Target: Topoisomerase, from Archaea.

Target sequence: MFEDWDEWIRSLKKDSKEKLILVEGKKDKKALTMLGIRPEAIITLKGKAMFKIVEEIVDYGKECIILFDLDKKGKELYAEISKLLRRFGIKVDNRYRNFLFKTKLRQIEGILHYLKTIEA
Starting design, a 64-residue minibinder and the first reference: SEERRERVEALDRALHRAFLAMLDAVEAAGVELTPAEVREMMDRFREEVGVEDELEAEFEALEQ

Predicted starting complex, target first:
Amino acid sequence: MFEDWDEWIRSLKKDSKEKLILVEGKKDKKALTMLGIRPEAIITLKGKAMFKIVEEIVDYGKECIILFDLDKKGKELYAEISKLLRRFGIKVDNRYRNFLFKTKLRQIEGILHYLKTIEA
Amino acid sequence: SEERRERVEALDRALHRAFLAMLDAVEAAGVELTPAEVREMMDRFREEVGVEDELEAEFEALEQ
Repeated sequence: MFEDWDEWIRSLKKDSKEKLILVEGKKDKKALTMLGIRPEAIITLKGKAMFKIVEEIVDYGKECIILFDLDKKGKELYAEISKLLRRFGIKVDNRYRNFLFKTKLRQIEGILHYLKTIEA
Repeated sequence: SEERRERVEALDRALHRAFLAMLDAVEAAGVELTPAEVREMMDRFREEVGVEDELEAEFEALEQ
């Protein structure tokens, strides 16, 4: 369990060296990249067939972190994708997602603005 | 348009859900599948449905 945002960000940077990060769209990817996350570790879902995305992740064979929006649609996408990835033997690391539920952030694309509003 | 994008994405998700339902049914029948067998089933499903190239073309057209 992460204690704070500083730990979350540092751990995500470290894990991006060995794990894939799946986000919904390009704005989410841009936001994480601006936090210092390796863009090579980030895969976007939007604008691509879901079977192609699953195939890409399976071909890499790495553990996957999924950071979708926490609204109804994002929760449904998470459940569907994580279920399929697990059937391929891909571990889904949910620690990062679980931390987000403890915060008021609901969309990854807004993470930089959100962090500025709570920085003191 | 946003309406067309939503329809294309809904079709994509519907295909994905159909495959998941097939996996669930196979497992409910007592068949335990390895990851390699799941991959083979996915590849065959994609080939038999045969719409993925058209779906990708729709996504590409929507990104213009």

Structures and effects alike are computed, not measured; each effect reported here rests on how favorably a structure prediction model rates the interface.

## Candidate 1: E27D/F59L

E27, on binder helix 1, forms a salt bridge with target R87. F59, on helix 3, packs against target G47, K48 and A49. The modelled interface improves with the two substitutions together, and this candidate becomes the reference. D27 keeps the salt bridge with R87, while L59 touches only G47. Nearby, binder R13 gains a salt bridge with target E76. The direct contacts do not explain the gain, since L59 makes fewer than F59 did, and the pair cannot be separated here.

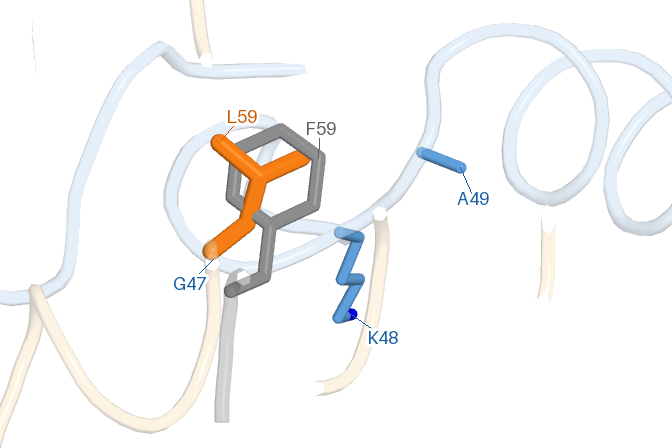
Close-up of F59L, with the old side chain gray, the new one orange and target residues G47, K48 and A49 blue. In every panel, a dashed line is a polar contact in that particular model; the text counts only contacts that most of the models share.

## Candidate 2: P35E/M42F

Both residues lie on helix 2. P35 packs on target F88, and M42 on target F51 and F88. This pair is predicted to be advantageous, and it is carried forward as the new reference. E35 stays against F88, while F42 reaches F51, V54, E55, L84 and F88. A likely reason is that the aromatic ring offers more surface to a largely hydrophobic patch, although P35E may also contribute.

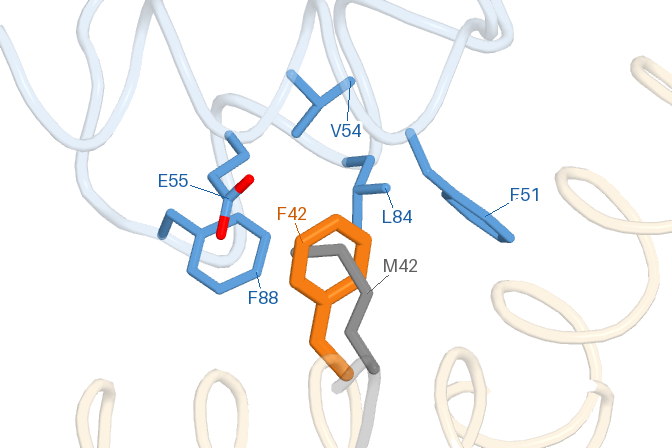
Close-up of M42F beside target residues F51, V54, E55, L84 and F88.

## Candidate 3: R13Y/E63M

R13, on helix 1, packs on target M50 and L77 and forms salt bridges with target E76 and E80. E63, near the end of helix 3, packs on target K46 and G47. Together the substitutions are predicted to be severely damaging, so the reference stands. The model no longer places either new side chain reliably against the target. Both substitutions remove a charge, and tyrosine cannot replace arginine's salt bridges to the two acids, which probably contributes.

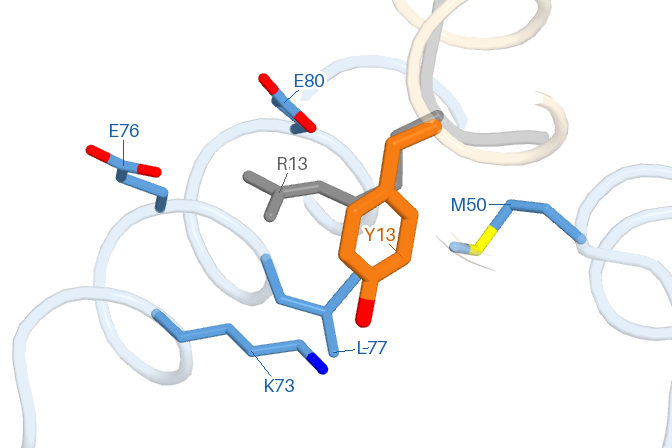
Close-up of R13Y beside target residues M50, K73, E76, L77 and E80.

## Candidate 4: D12L/E52R

D12, on helix 1, packs on target A49 and M50, and its side chain hydrogen-bonds to the backbone of M50. E52, at helix 3, packs on target K52 and hydrogen-bonds to that residue's backbone. The modelled interface deteriorates sharply, and the reference is kept. Neither L12 nor R52 settles into a dependable position. Leucine cannot make the hydrogen bond of D12, and arginine brings positive charge towards a lysine; either could be at fault.

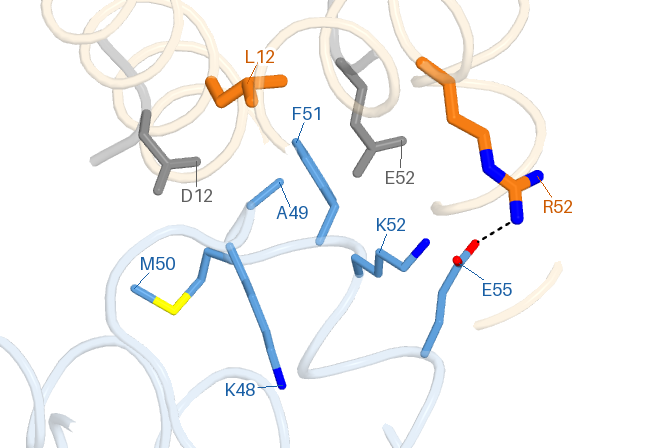
Close-up of D12L and E52R beside target residues K48, A49, M50, F51, K52 and E55.

## Candidate 5: L15M/R39E

L15, on helix 1, packs on target F51. R39, on helix 2, forms salt bridges with target E55 and D59 and packs on target F88. This candidate is predicted to impair binding strongly and is not adopted. M15 has only a marginal contact with F51, and E39 keeps F88 but loses both salt bridges. The charge reversal plausibly matters, because it sets glutamate near two target acids.

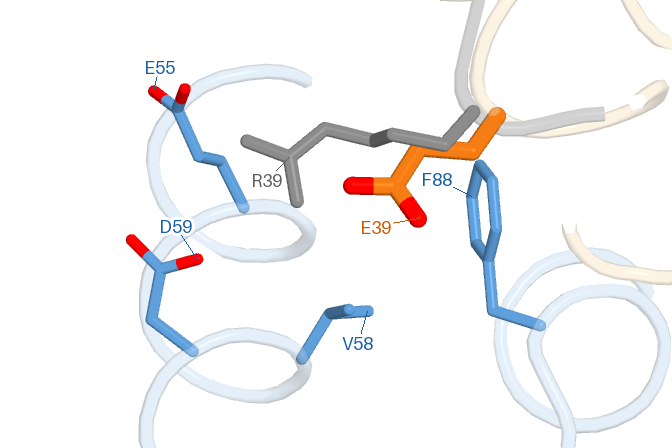
Close-up of R39E beside target residues E55, V58, D59 and F88.

## Candidate 6: H16R/R46W

H16, on helix 1, packs on target M50, F51, E80, I81 and L84, and its side chain hydrogen-bonds to the backbone of E80. R46, on helix 2, packs on target F51 and E55 and forms a salt bridge with E55. Together the substitutions are predicted to be highly damaging, and the reference is unchanged. R16 gains a salt bridge with E80 but leaves F51, I81 and L84; W46 keeps only F51. The loss of R46's charge opposite E55 may outweigh the new salt bridge.

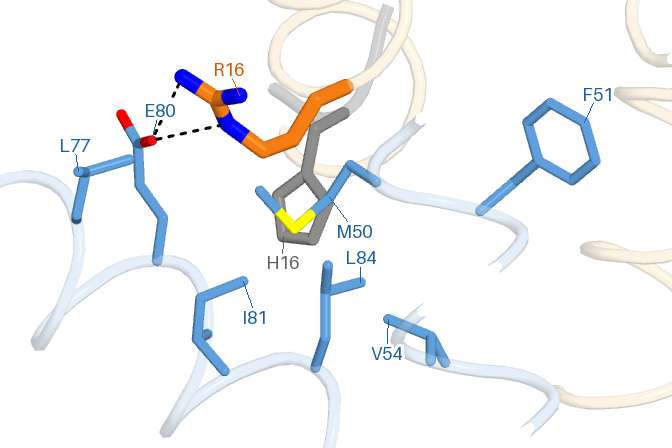
Close-up of H16R beside target residues M50, F51, V54, L77, E80, I81 and L84.

## Candidate 7: R13M/E52T

R13 holds target E76 and E80 through salt bridges and packs on target M50 and L77, while E52 packs on target K52 and hydrogen-bonds to its backbone. Their joint replacement makes the modelled interface much worse, leaving the reference in place. M13 still packs on M50 and L77, but both salt bridges are gone; T52 only grazes target F51. Retained packing evidently does not rescue the candidate, which suggests that the lost charges matter.

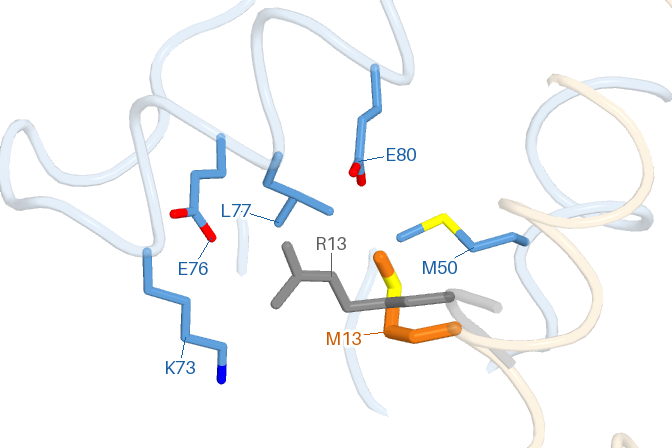
Close-up of R13M beside target residues M50, K73, E76, L77 and E80.

## Candidate 8: R13H/E52Q

The same two positions change again, with R13 starting from its salt bridges to target E76 and E80 and E52 from its contacts with target K52. Predicted binding is again heavily impaired, and the reference is retained. H13 packs on target M50 and E80 and hydrogen-bonds to E80, but no longer reaches E76 or L77. Q52 shifts to target F51. Histidine is shorter than arginine and usually carries less positive charge, a plausible handicap beside two acids.

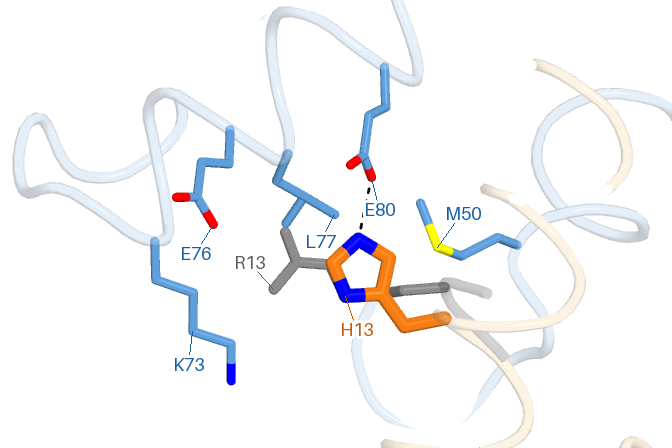
Close-up of R13H beside target residues M50, K73, E76, L77 and E80.

## Candidate 9: E52R/E56D

Both residues belong to helix 3. E52 packs on target K52 and hydrogen-bonds to its backbone. E56 packs on target K48, A49 and K52, forms a salt bridge with K52, and hydrogen-bonds through its side chain to the backbone of A49. The pair is predicted to be severely damaging, so nothing is carried forward. Neither replacement finds a well-defined place on the target. Arginine near K52 is unfavorable by charge, while aspartate keeps the charge of E56 on a shorter side chain.

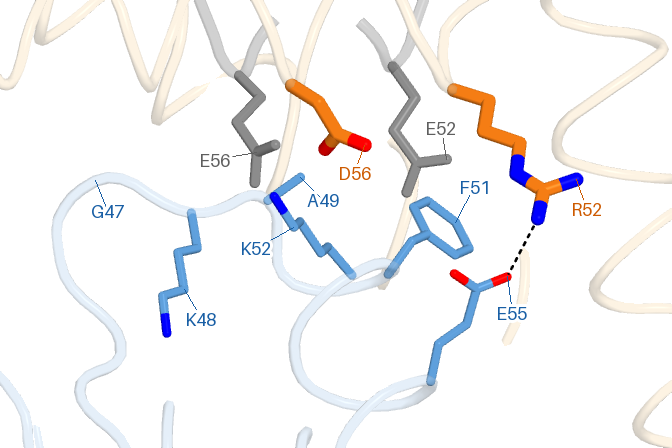
Close-up of E52R and E56D beside target residues G47, K48, A49, F51, K52 and E55.

## Candidate 10: E9S/L15Y

On helix 1, E9 forms a salt bridge with target K73 and L15 packs on target F51. With both replaced, the modelled interface deteriorates greatly, and the reference remains. S9 makes no lasting contact with the target, and Y15 is only marginally in touch with F51. Serine has no charge to offer K73, and the bulkier, more polar tyrosine may fit poorly where leucine sat.

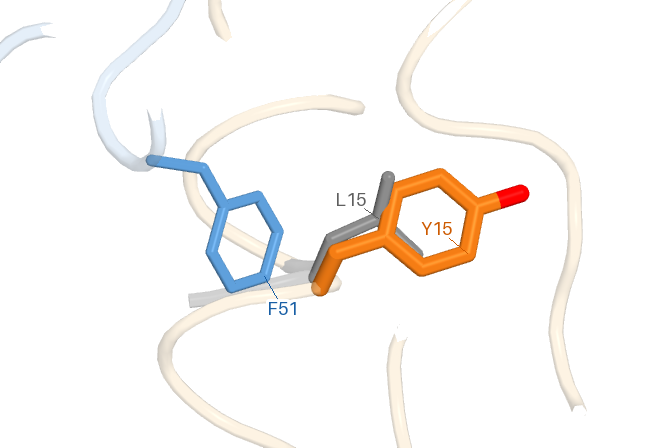
Close-up of L15Y beside target residue F51.

## Candidate 11: R39V/D53R

R39, on helix 2, bridges to target E55 and D59 and packs on target F88. D53, on helix 3, forms a salt bridge with target K52. This combination is predicted to be strongly damaging and is set aside. The model gives no trustworthy placement for V39 or R53. Valine lacks the charge that pairs with the target acids, and arginine puts like charge near K52, so both substitutions work against the local electrostatics.

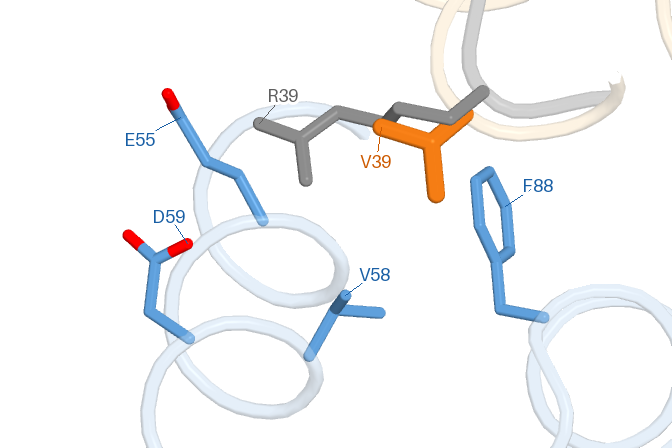
Close-up of R39V beside target residues E55, V58, D59 and F88.

## Candidate 12: L20V/F45L

L20, on helix 1, packs on target E80, K83 and L84. F45, on helix 2, packs on target F51. Replacing both is predicted to impair binding markedly, and the reference holds. The contacts of V20 and L45 cannot be read with any certainty. Each new side chain is smaller than the old one, so reduced packing is a reasonable but unproven explanation.

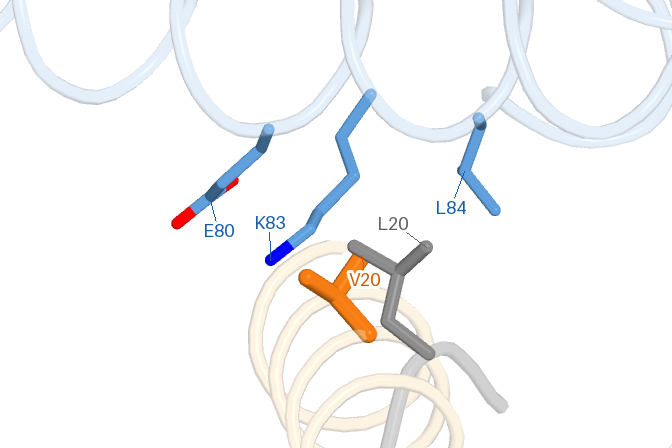
Close-up of L20V beside target residues E80, K83 and L84.

## Candidate 13: D12A/F42W

D12 packs on target A49 and M50 and hydrogen-bonds to the M50 backbone; F42 packs on target F51, V54, E55, L84 and F88. The modelled interface suffers a large deterioration, and the candidate is not adopted. A12 and W42 are both left without a clear position. Alanine cannot supply the hydrogen bond, and tryptophan may be too large for the space that phenylalanine fills.

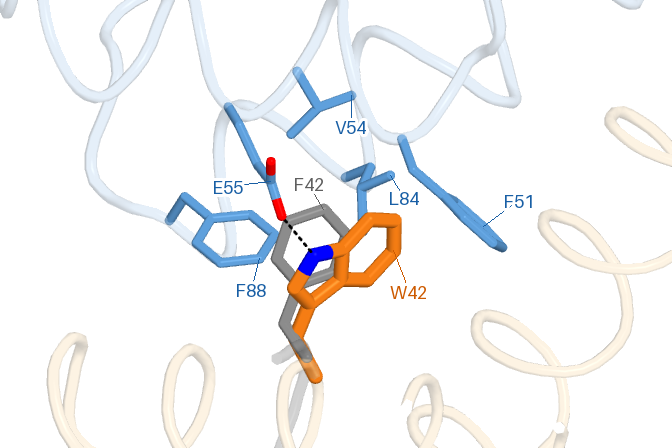
Close-up of F42W beside target residues F51, V54, E55, L84 and F88.

## Candidate 14: E52D/L59Y

On helix 3, E52 packs on target K52 and hydrogen-bonds to its backbone, while L59 packs on target G47. The pair is predicted to be damaging, though less severely than many other candidates, and the reference stays. D52 still packs on K52 without the hydrogen bond, and Y59 spreads over G47, K48 and A49. The wider contact of tyrosine brings no overall benefit; the shorter acid at 52 may be part of the cost.

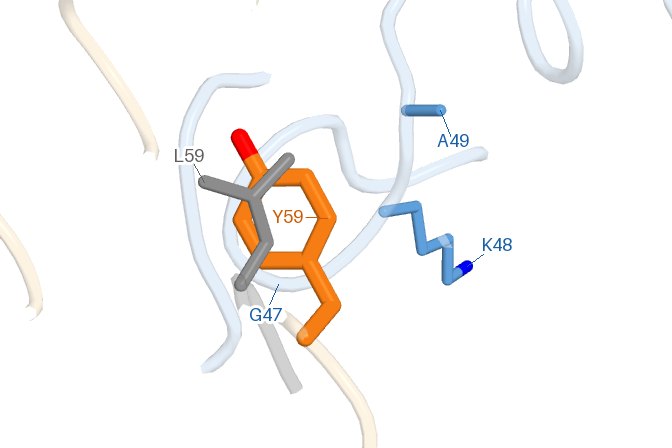
Close-up of L59Y beside target residues G47, K48 and A49.

## Candidate 15: H16L/F42L

H16 packs on target M50, F51, E80, I81 and L84 and hydrogen-bonds to the E80 backbone. F42 covers target F51, V54, E55, L84 and F88. This double substitution is predicted to be tolerated, with essentially no change, so the reference is not replaced. L16 keeps M50, E80 and I81, and L42 keeps F51 and F88. Both leucines remain hydrophobic, which may compensate for the contacts lost.

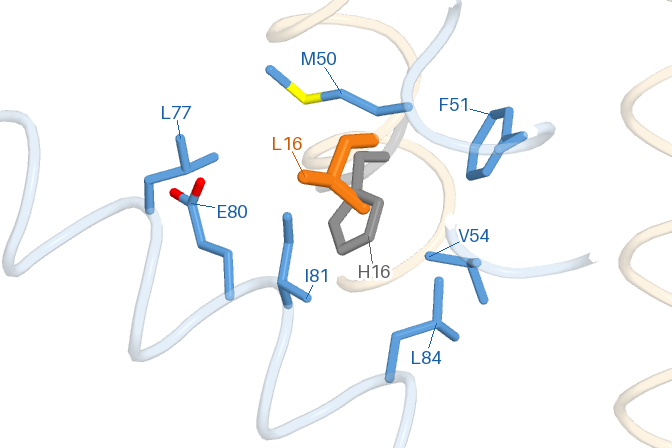
Close-up of H16L beside target residues M50, F51, V54, L77, E80, I81 and L84.

## Candidate 16: H16G/D27E

On helix 1, H16 makes the same broad set of contacts, including the hydrogen bond to the target E80 backbone, and D27 forms a salt bridge with target R87. Predicted binding improves, and this candidate becomes the reference. G16 has only slight contact with target F51 and L84, while E27 keeps the salt bridge and binder D24 regains its own with R87. The contacts lost at position 16 do not explain the gain, and the pair leaves the credit undivided.

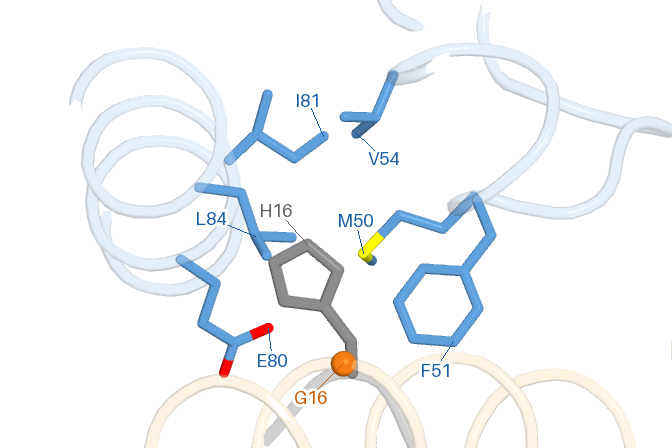
Close-up of H16G beside target residues M50, F51, V54, E80, I81 and L84.

## Final design

The last reference is the overall best, with a large predicted improvement over the starting design. It carries H16G, P35E, M42F and F59L; position 27 is glutamate again.

Final sequence: SEERRERVEALDRALGRAFLAMLDAVEAAGVELTEAEVREMFDRFREEVGVEDELEAELEALEQ

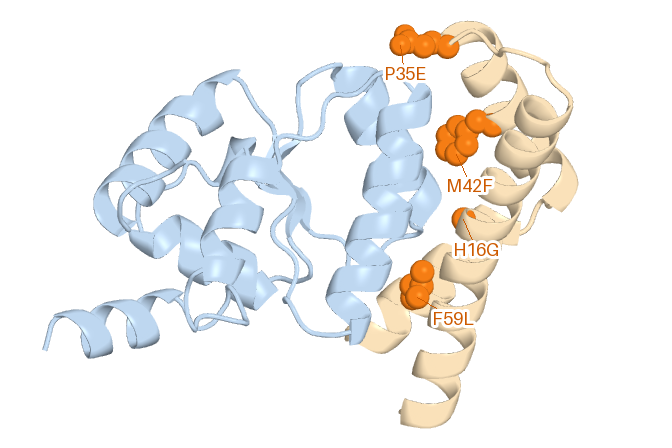
The whole final complex, with the target pale blue, the binder pale orange and the side chains that differ from the start shown as orange spheres.

## What this target wants from a binder

Every candidate changes two positions, so these lessons are what the predictions favor, not isolated effects.

The target offers a hydrophobic patch around F51, L84 and F88. The predictions favor phenylalanine at 42, where leucine appears tolerable and tryptophan doubtful, along with leucine at 15 and 20 and phenylalanine at 45.

Around that patch, charge should be complementary. Arginine at 13 faces target E76 and E80, and arginine at 39 faces E55 and D59; every replacement tried at either position falls in a much worse candidate. R46 likewise pairs with E55. Acids suit the target's basic residues: E9 opposite K73, D24 and E27 opposite R87, and D53 and E56 opposite K52. At 27, aspartate and glutamate both keep the salt bridge.

D12 is best left as an acid that can hydrogen-bond to the M50 backbone. At 52, glutamate is favored over every alternative tried, and arginine looks especially unsuitable beside target K52. Near G47, leucine at 59 appears in the improved designs, while tyrosine gains contacts without a predicted benefit.

Position 16 is less clear: glycine accompanies an improvement, leucine no change and arginine a large loss, so wide contact there does not seem essential.

Above all, avoid reversing or removing charge opposite a charged target residue, and do not assume that more contacts mean a better interface.